# Designing a minibinder against SinR

The target is the bacterial HTH-type transcriptional regulator SinR.

Target sequence: MGWDTGVTVATPLGDKIRRLRREQKLSLDALAAAAGMSKSYLWELENNDDANPTMEKLASIAAVLNVTPEFLAHNELADQPEDAFDKAFFRNYKTLKPETKHQLLEILKTLKKTQG

Starting binder sequence: SELSEEELRIVEEEGREPRRTFRRMKRAGASPEELIRILIRFVDEIERKGFSEEVKEAIKSFLVLFLLMLMASN

Predicted complex (target, then binder):
Amino acid sequence: MGWDTGVTVATPLGDKIRRLRREQKLSLDALAAAAGMSKSYLWELENNDDANPTMEKLASIAAVLNVTPEFLAHNELADQPEDAFDKAFFRNYKTLKPETKHQLLEILKTLKKTQG
Amino acid sequence: SELSEEELRIVEEEGREPRRTFRRMKRAGASPEELIRILIRFVDEIERKGFSEEVKEAIKSFLVLFLLMLMASN
């Protein structure tokens, strides 16, 4: 039986877009207009883990931000969207019973043995 | 016992780089054995820091749980 995996996660792409946009002093509206997409679509790219833009959409954004599409899409080891998954994970961690935390430490102890 | 808000902030901060590394390695196709080896390295680094034993245990359990959930999230 697997864990419940209904947790939604944000993409690192969104963080790159937001950072570059702010560095160039562009509002969300301004970037969206220049890239030929709606404000709501761009907001989803920056903030929602379900965003999966086409290369065409990436290229449009990259052109406005003066970077290559590869820079927007590229990472050395493929960054994952951290915010939504991590927030849900941290929430779950905070509610763990002490017994469960102890069990996790026992698992760690076993894992260290298999390395040695 | 429950961690203070400051202690929880430390757990989140100390976990940030390991979480990024686990994600990158999993996305690149790292095996469970490779992920476990890196987990052990992060644990050893935590042990050398000047945190209380309670905070060290919290960070370690946090990382174990995160890796287990990440590996199960395919």

All structures and binding effects here are computed predictions, so experiments might tell a different story.

## E12D/L65K

What does E12D/L65K do to the starting binder? Predicted binding is greatly reduced. Binder Glu12 originally rests on target Phe90, and binder Leu65 on target Phe89, Leu96 and Leu104. The variant has no reliable bound arrangement, plausibly because lysine brings a charge into that hydrophobic patch.

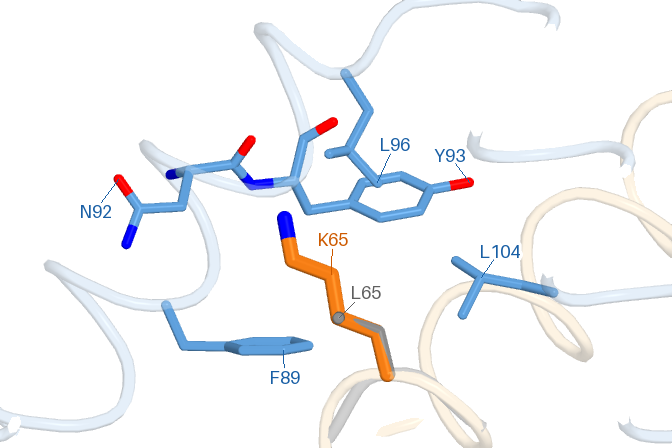
L65K overlaid on the earlier pose, with the old side chain gray, the new one orange and target residues, including Phe89, Leu96 and Leu104, blue. Throughout, dashed lines are the polar contacts of just the one model drawn; some don't hold up in repeat predictions, and the text doesn't count them.

## R19D/I36V/L65A/A72T

How does R19D/I36V/L65A/A72T compare with the start? Predicted binding is sharply reduced, and the binder's placement becomes uncertain. R19D puts an acid where arginine paired with target Asp86. I36V shortens a contact with target Leu111 and Gln115, and L65A removes most of the side chain facing target Phe89. Any of these may contribute.

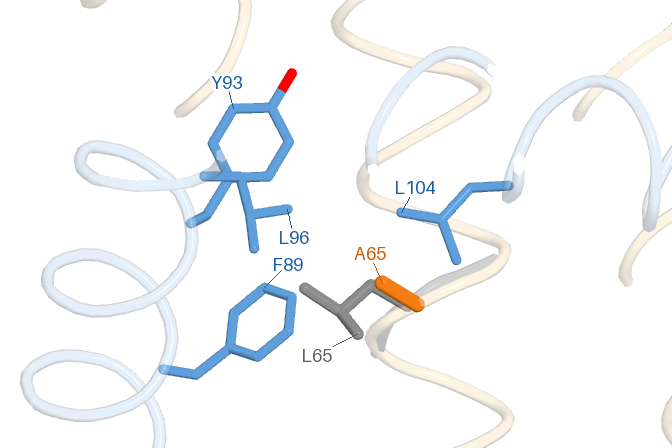
L65A overlaid on the earlier pose, near target Phe89, Leu96 and Leu104.

## F62V/L65V

What happens with valine at binder positions 62 and 65? Predicted binding is greatly reduced, and no convincing complex forms. Binder Phe62 normally meets target Phe89, Phe90 and Tyr93. Short, branched valines probably fill this surface poorly, and they also suit helices less well.

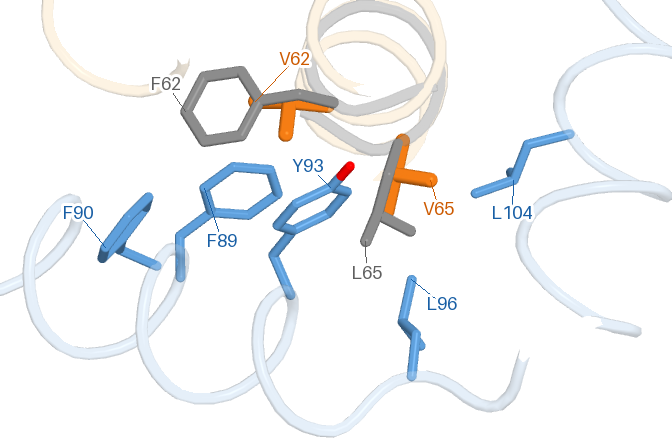
F62V/L65V overlaid on the earlier pose, near target Phe89, Phe90, Tyr93 and Leu104.

## E33Q/E57D

What follows from E33Q/E57D? Predicted binding is improved, making this variant the current lead. Like their predecessors, binder Gln33 grazes target Gln115 and binder Asp57 lies against target Leu105, so local contacts do not explain the gain. The binder shifts, bringing its Met69 and Leu70 onto target Phe85, while its Ser61 loses a hydrogen bond to target Tyr93.

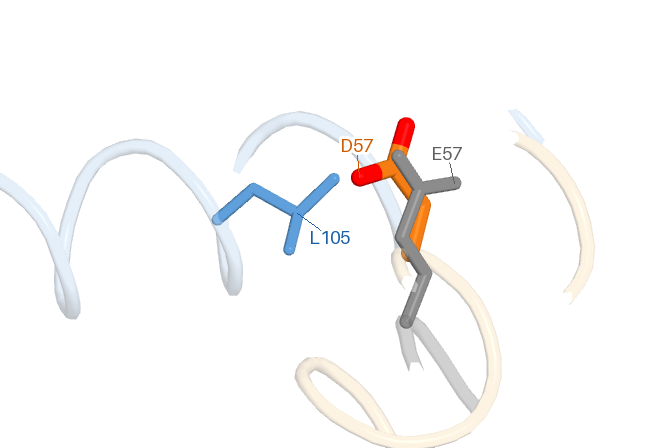
E57D beside target Leu105.

## E2Y/S61D/F66Y/L68Y

How does the current lead respond to E2Y/S61D/F66Y/L68Y? Its predicted binding is strongly reduced, with no dependable pose. S61D places a charge beside target Leu104, which is probably costly. F66Y adds a hydroxyl near target Phe85 and Phe89, and L68Y adds bulk near target Ile107, so the cause remains open.

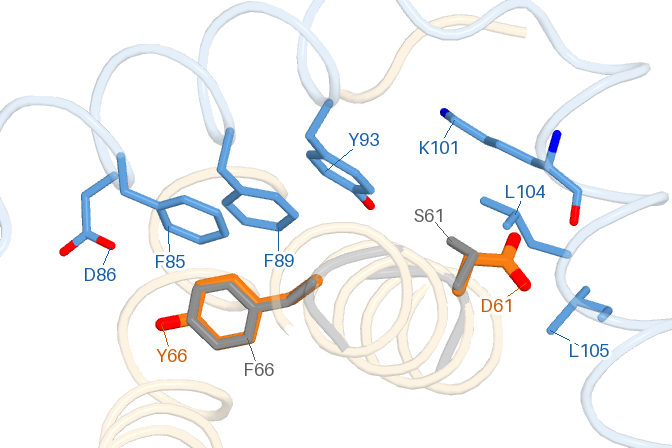
S61D/F66Y overlaid on the earlier pose, near target Phe85, Phe89 and Leu104.

## V64A/L70K

What is the effect of V64A/L70K? Predicted binding is greatly reduced. Binder Val64 touches target Leu104 and Leu108, whereas alanine reaches only the latter. In the shifted complex, binder Lys70 gains a salt bridge to target Asp83, and binder Arg19 loses its bridge to target Asp86. Thinner hydrophobic packing may be part of the cost.

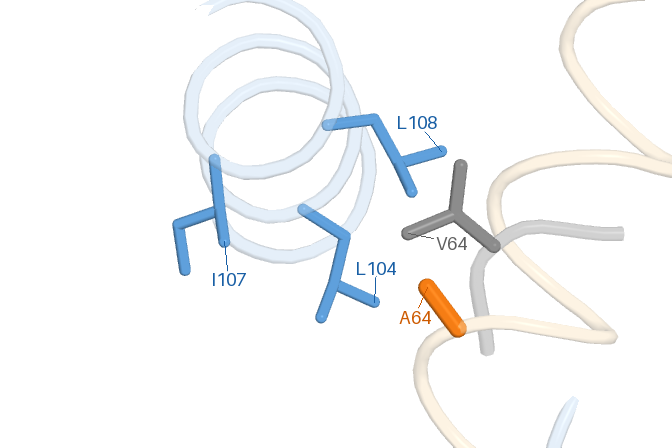
V64A beside target Leu104, Ile107 and Leu108.

## I36E/L65K

How does I36E/L65K fare? Predicted binding is severely reduced, leaving no trustworthy pose. Charges replace binder Ile36, which meets target Leu111 and Gln115, and binder Leu65, which meets target Phe89, Tyr93 and Leu104. Stripping water from charged groups at these largely nonpolar sites is probably expensive.

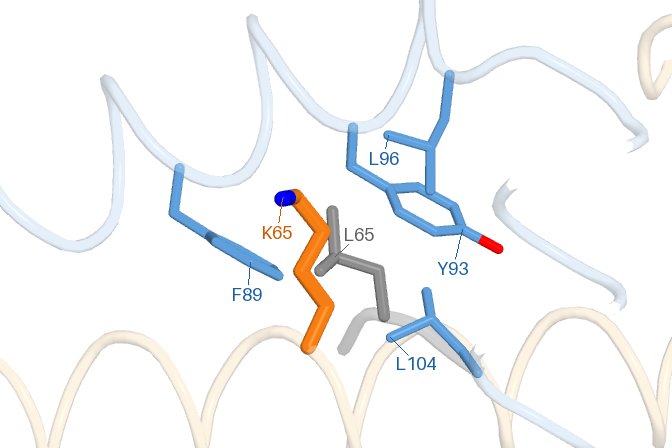
L65K among target Phe89, Tyr93, Leu96 and Leu104.

## R19M

What does R19M do alone? Predicted binding is greatly improved, and this variant becomes the current lead. Methionine lies against target Asp86 without arginine's salt bridge. The binder resettles, with its Leu8 reaching target Phe90 and Lys94 and its Val11 reaching target Phe90. A flexible, neutral side chain may allow a fit worth more than the charge pair.

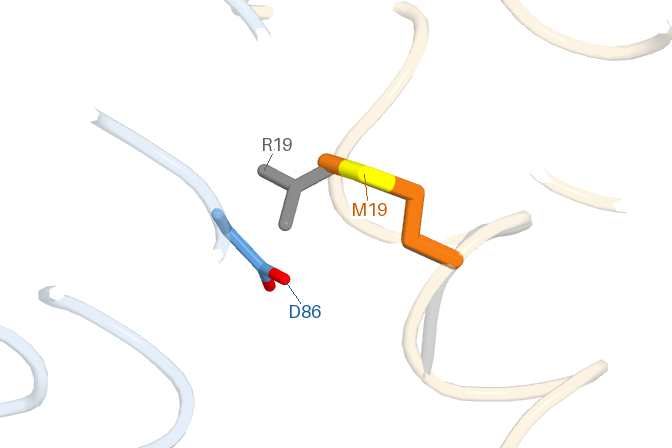
R19M beside target Asp86, with the old binder overlaid on the new pose.

## S61L

What if binder Ser61 becomes leucine? Predicted binding is greatly reduced. In the current lead, this serine hydrogen-bonds to target Tyr93 and nestles against target Leu104 and Leu105. With leucine, the binder cannot be placed reliably, suggesting that the site is too tight despite its hydrophobic walls.

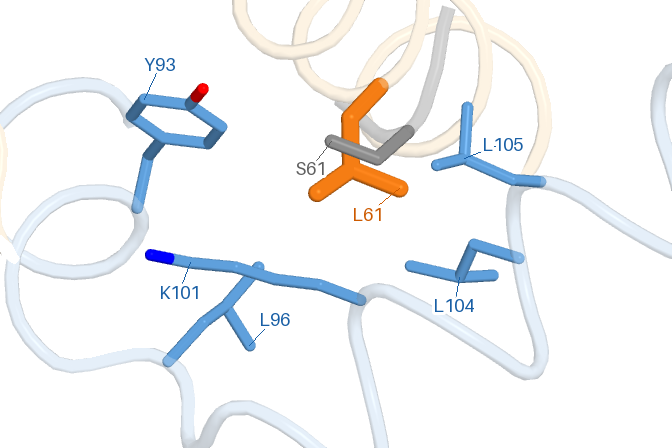
S61L among target Tyr93, Leu104 and Leu105.

## M19K/K60F/F62Y/M69N

What comes of M19K/K60F/F62Y/M69N? The result is strongly reduced predicted binding. Binder Lys19 pairs with target Asp83 and Asp86, and binder Tyr62 hydrogen-bonds to the latter. However, the binder moves and its Arg23 and Arg27 lose their salt bridges. K60F also gives up target Leu105, and M69N target Phe89. The new polar contacts apparently fail to compensate.

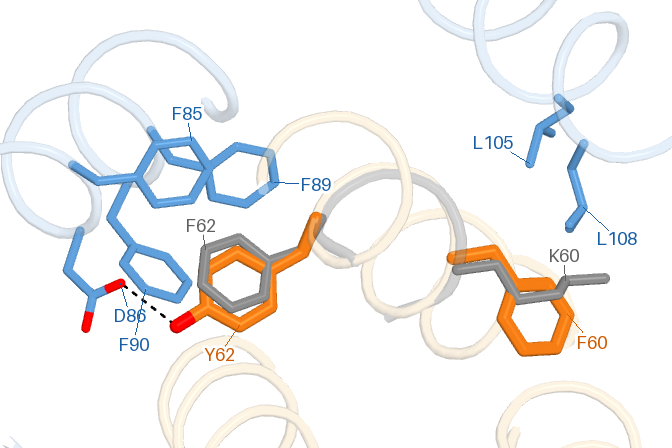
K60F/F62Y near target Asp86, Phe89 and Leu108, with the old binder overlaid on the new pose.

## S61T/M69I

How does S61T/M69I compare with the current lead? Predicted binding is reduced. Binder Thr61 keeps the hydrogen bond to target Tyr93 and adds contact with target Lys101. M69I retains target Phe89 but loses Phe85. Either branched side chain could fit less comfortably in the helix.

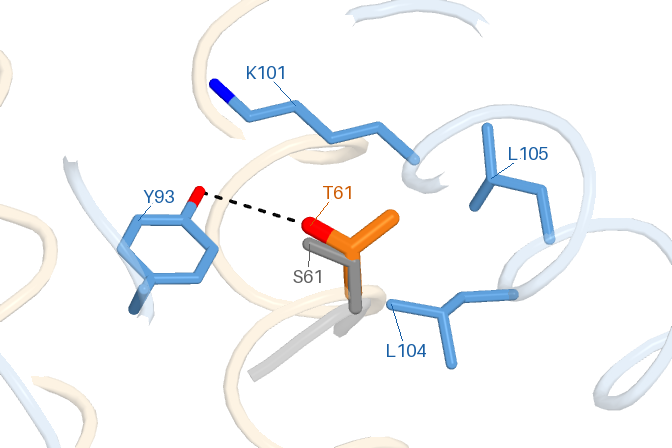
S61T among target Tyr93, Lys101, Leu104 and Leu105.

## F62S

What does serine do in place of binder Phe62? It leaves predicted binding reduced. Serine still touches target Phe89 and Tyr93 but misses Phe90. Although binder Met19 moves onto target Phe89 and Phe90, this aromatic cluster seems better served by a ring at binder position 62.

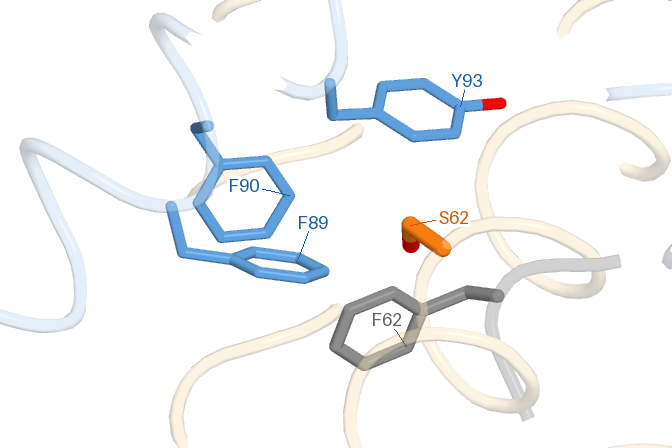
F62S facing target Phe89, Phe90 and Tyr93.

## M19R/Q33E/I40L/D57E

What happens when I40L accompanies the reversions M19R/Q33E/D57E? Predicted binding is greatly reduced. Binder Leu40 keeps isoleucine's contacts with target Lys112 and Gln115, and binder Arg19 again pairs with target Asp86. Undoing the earlier gains probably accounts for much of the loss, leaving the effect of I40L unknown.

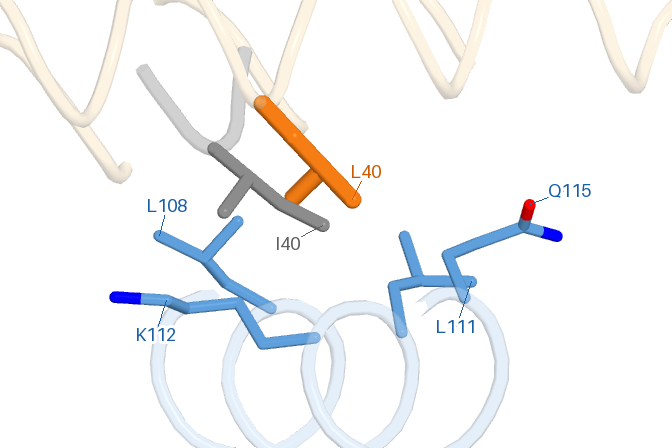
I40L near target Leu108, Leu111, Lys112 and Gln115.

## M19Y/R23Y/V43L/F66I

Where does M19Y/R23Y/V43L/F66I take the design? Predicted binding is sharply reduced. M19Y trades target Asp86 for Phe85 and Phe89, while R23Y removes a salt bridge to that aspartate. V43L and F66I keep their partners. The pose shifts and binder Leu8 leaves target Phe90 and Lys94, so the tyrosines may be displacing the first helix.

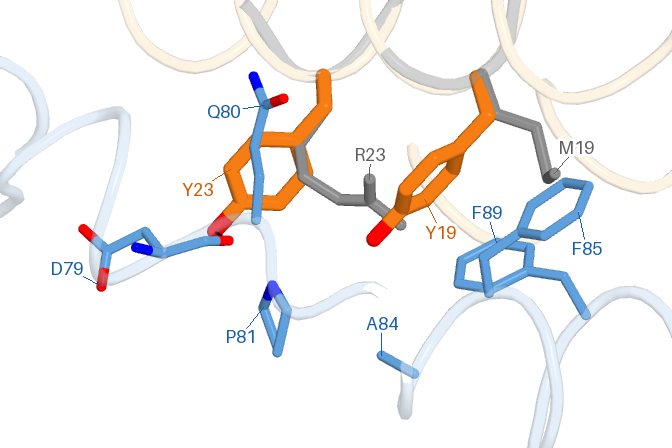
M19Y/R23Y near target Asp79, Phe85 and Phe89, with the old binder overlaid on the new pose.

## E13H/R27I/A58L/M69L

What does E13H/R27I/A58L/M69L bring? It brings greatly reduced predicted binding. R27I removes a salt bridge to target Glu82, and M69L loses target Phe85, either of which could matter. A58L preserves the backbone hydrogen bond to target Tyr93, while binder position 13 has no lasting target contact before or after.

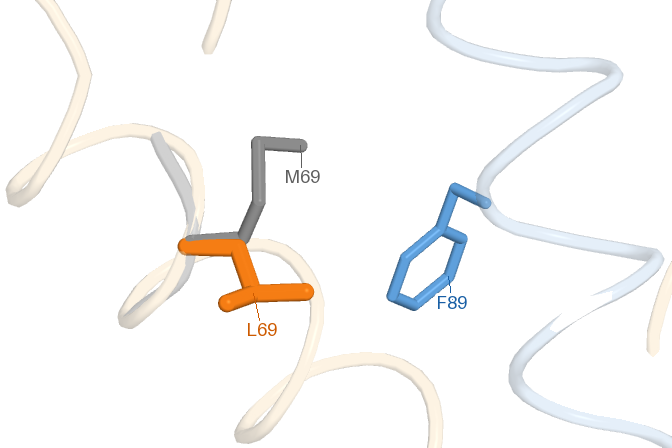
M69L beside target Phe89, with the old binder overlaid on the new pose.

## L8F/A58I

How do the larger side chains of L8F/A58I perform? Predicted binding is strongly reduced. Binder Phe8 keeps target Phe90 and Lys94, and binder Ile58 adds packing against target Tyr93, which binder Leu65 loses as the pose shifts. These contacts do not readily explain so large a drop.

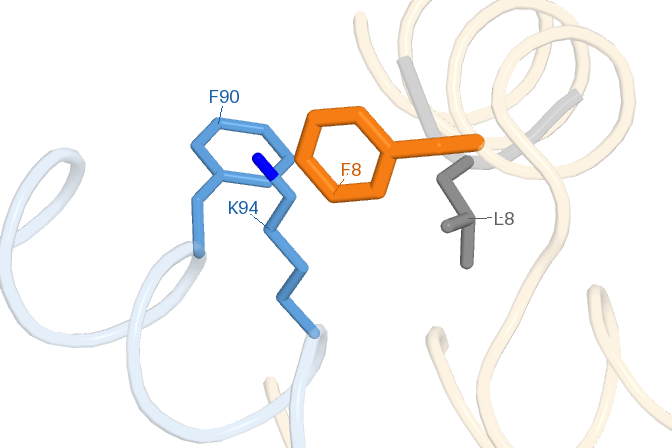
L8F beside target Phe90 and Lys94.

## L8W/K60E/S61A/F62Y

What is the outcome of L8W/K60E/S61A/F62Y? Predicted binding is improved, and the variant takes over as the current lead. Binder Trp8 reaches target Tyr93 as well as Phe90 and Lys94. S61A exchanges a hydrogen bond to target Tyr93 for packing, while binder Tyr62 keeps its aromatic neighbors and gains a backbone hydrogen bond to that residue.

K60E retains target Leu108 but loses Leu105, and binder Glu5 gains a salt bridge to target Lys94. A closer fit around target Tyr93 is a plausible explanation, though no substitution can be credited alone.

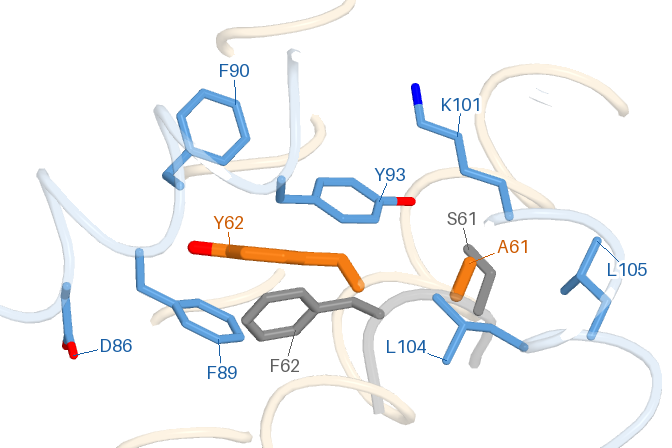
S61A/F62Y among target Phe89, Phe90, Tyr93, Leu104 and Leu105.

## L39R/Y62F/F66L/N74H

How does L39R/Y62F/F66L/N74H affect the current lead? Predicted binding is greatly reduced, and no credible complex emerges. L39R puts a charge where leucine meets target Leu108, and F66L removes a ring beside target Phe89. These seem likelier causes than Y62F, which restores a residue of earlier leads, or N74H, at a position without steady target contact.

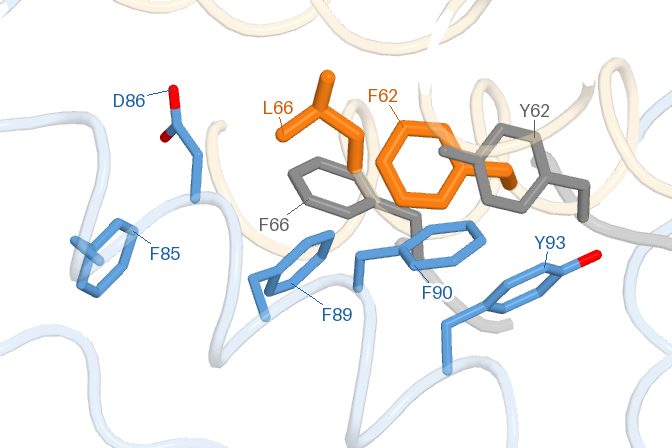
Y62F/F66L near target Phe85, Phe89, Phe90 and Tyr93.

## L8W/R19M/E33Q/E57D/K60E/S61A/F62Y

The best design overall carries these substitutions. Its modelled interface is confident, and predicted binding is greatly improved over the start.

Final binder sequence: SELSEEEWRIVEEEGREPMRTFRRMKRAGASPQELIRILIRFVDEIERKGFSEEVKDAIEAYLVLFLLMLMASN

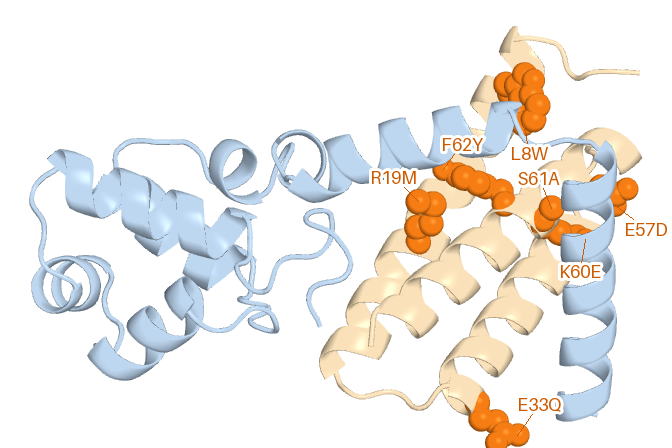
The final complex, with the target pale blue, the binder pale orange and side chains that differ from the start as orange spheres.

## What SinR wants from a binder

The predictions favor a largely hydrophobic binder face. Against target Phe89, Phe90 and Tyr93, they prefer an aromatic ring at binder position 62, supported in the best design by Trp8, Leu65, Phe66 and Met69. Binder Ile36, Leu39, Val43 and Val64 supply aliphatic packing along target Leu104, Ile107, Leu108 and Leu111. Binder position 61 appears to need a small residue, alanine or serine.

At the target's acidic edge, the predictions favor methionine over arginine at binder position 19, with binder Arg23 retained to pair with target Asp86. They disfavor bulk at binder position 61 and, on the evidence of combined substitutions only, larger residues at 58, smaller ones at 64 or 65, and charges at 36, 39 or 65. An added salt bridge is no guarantee of improved predicted binding, especially when it comes with a loss of hydrophobic packing.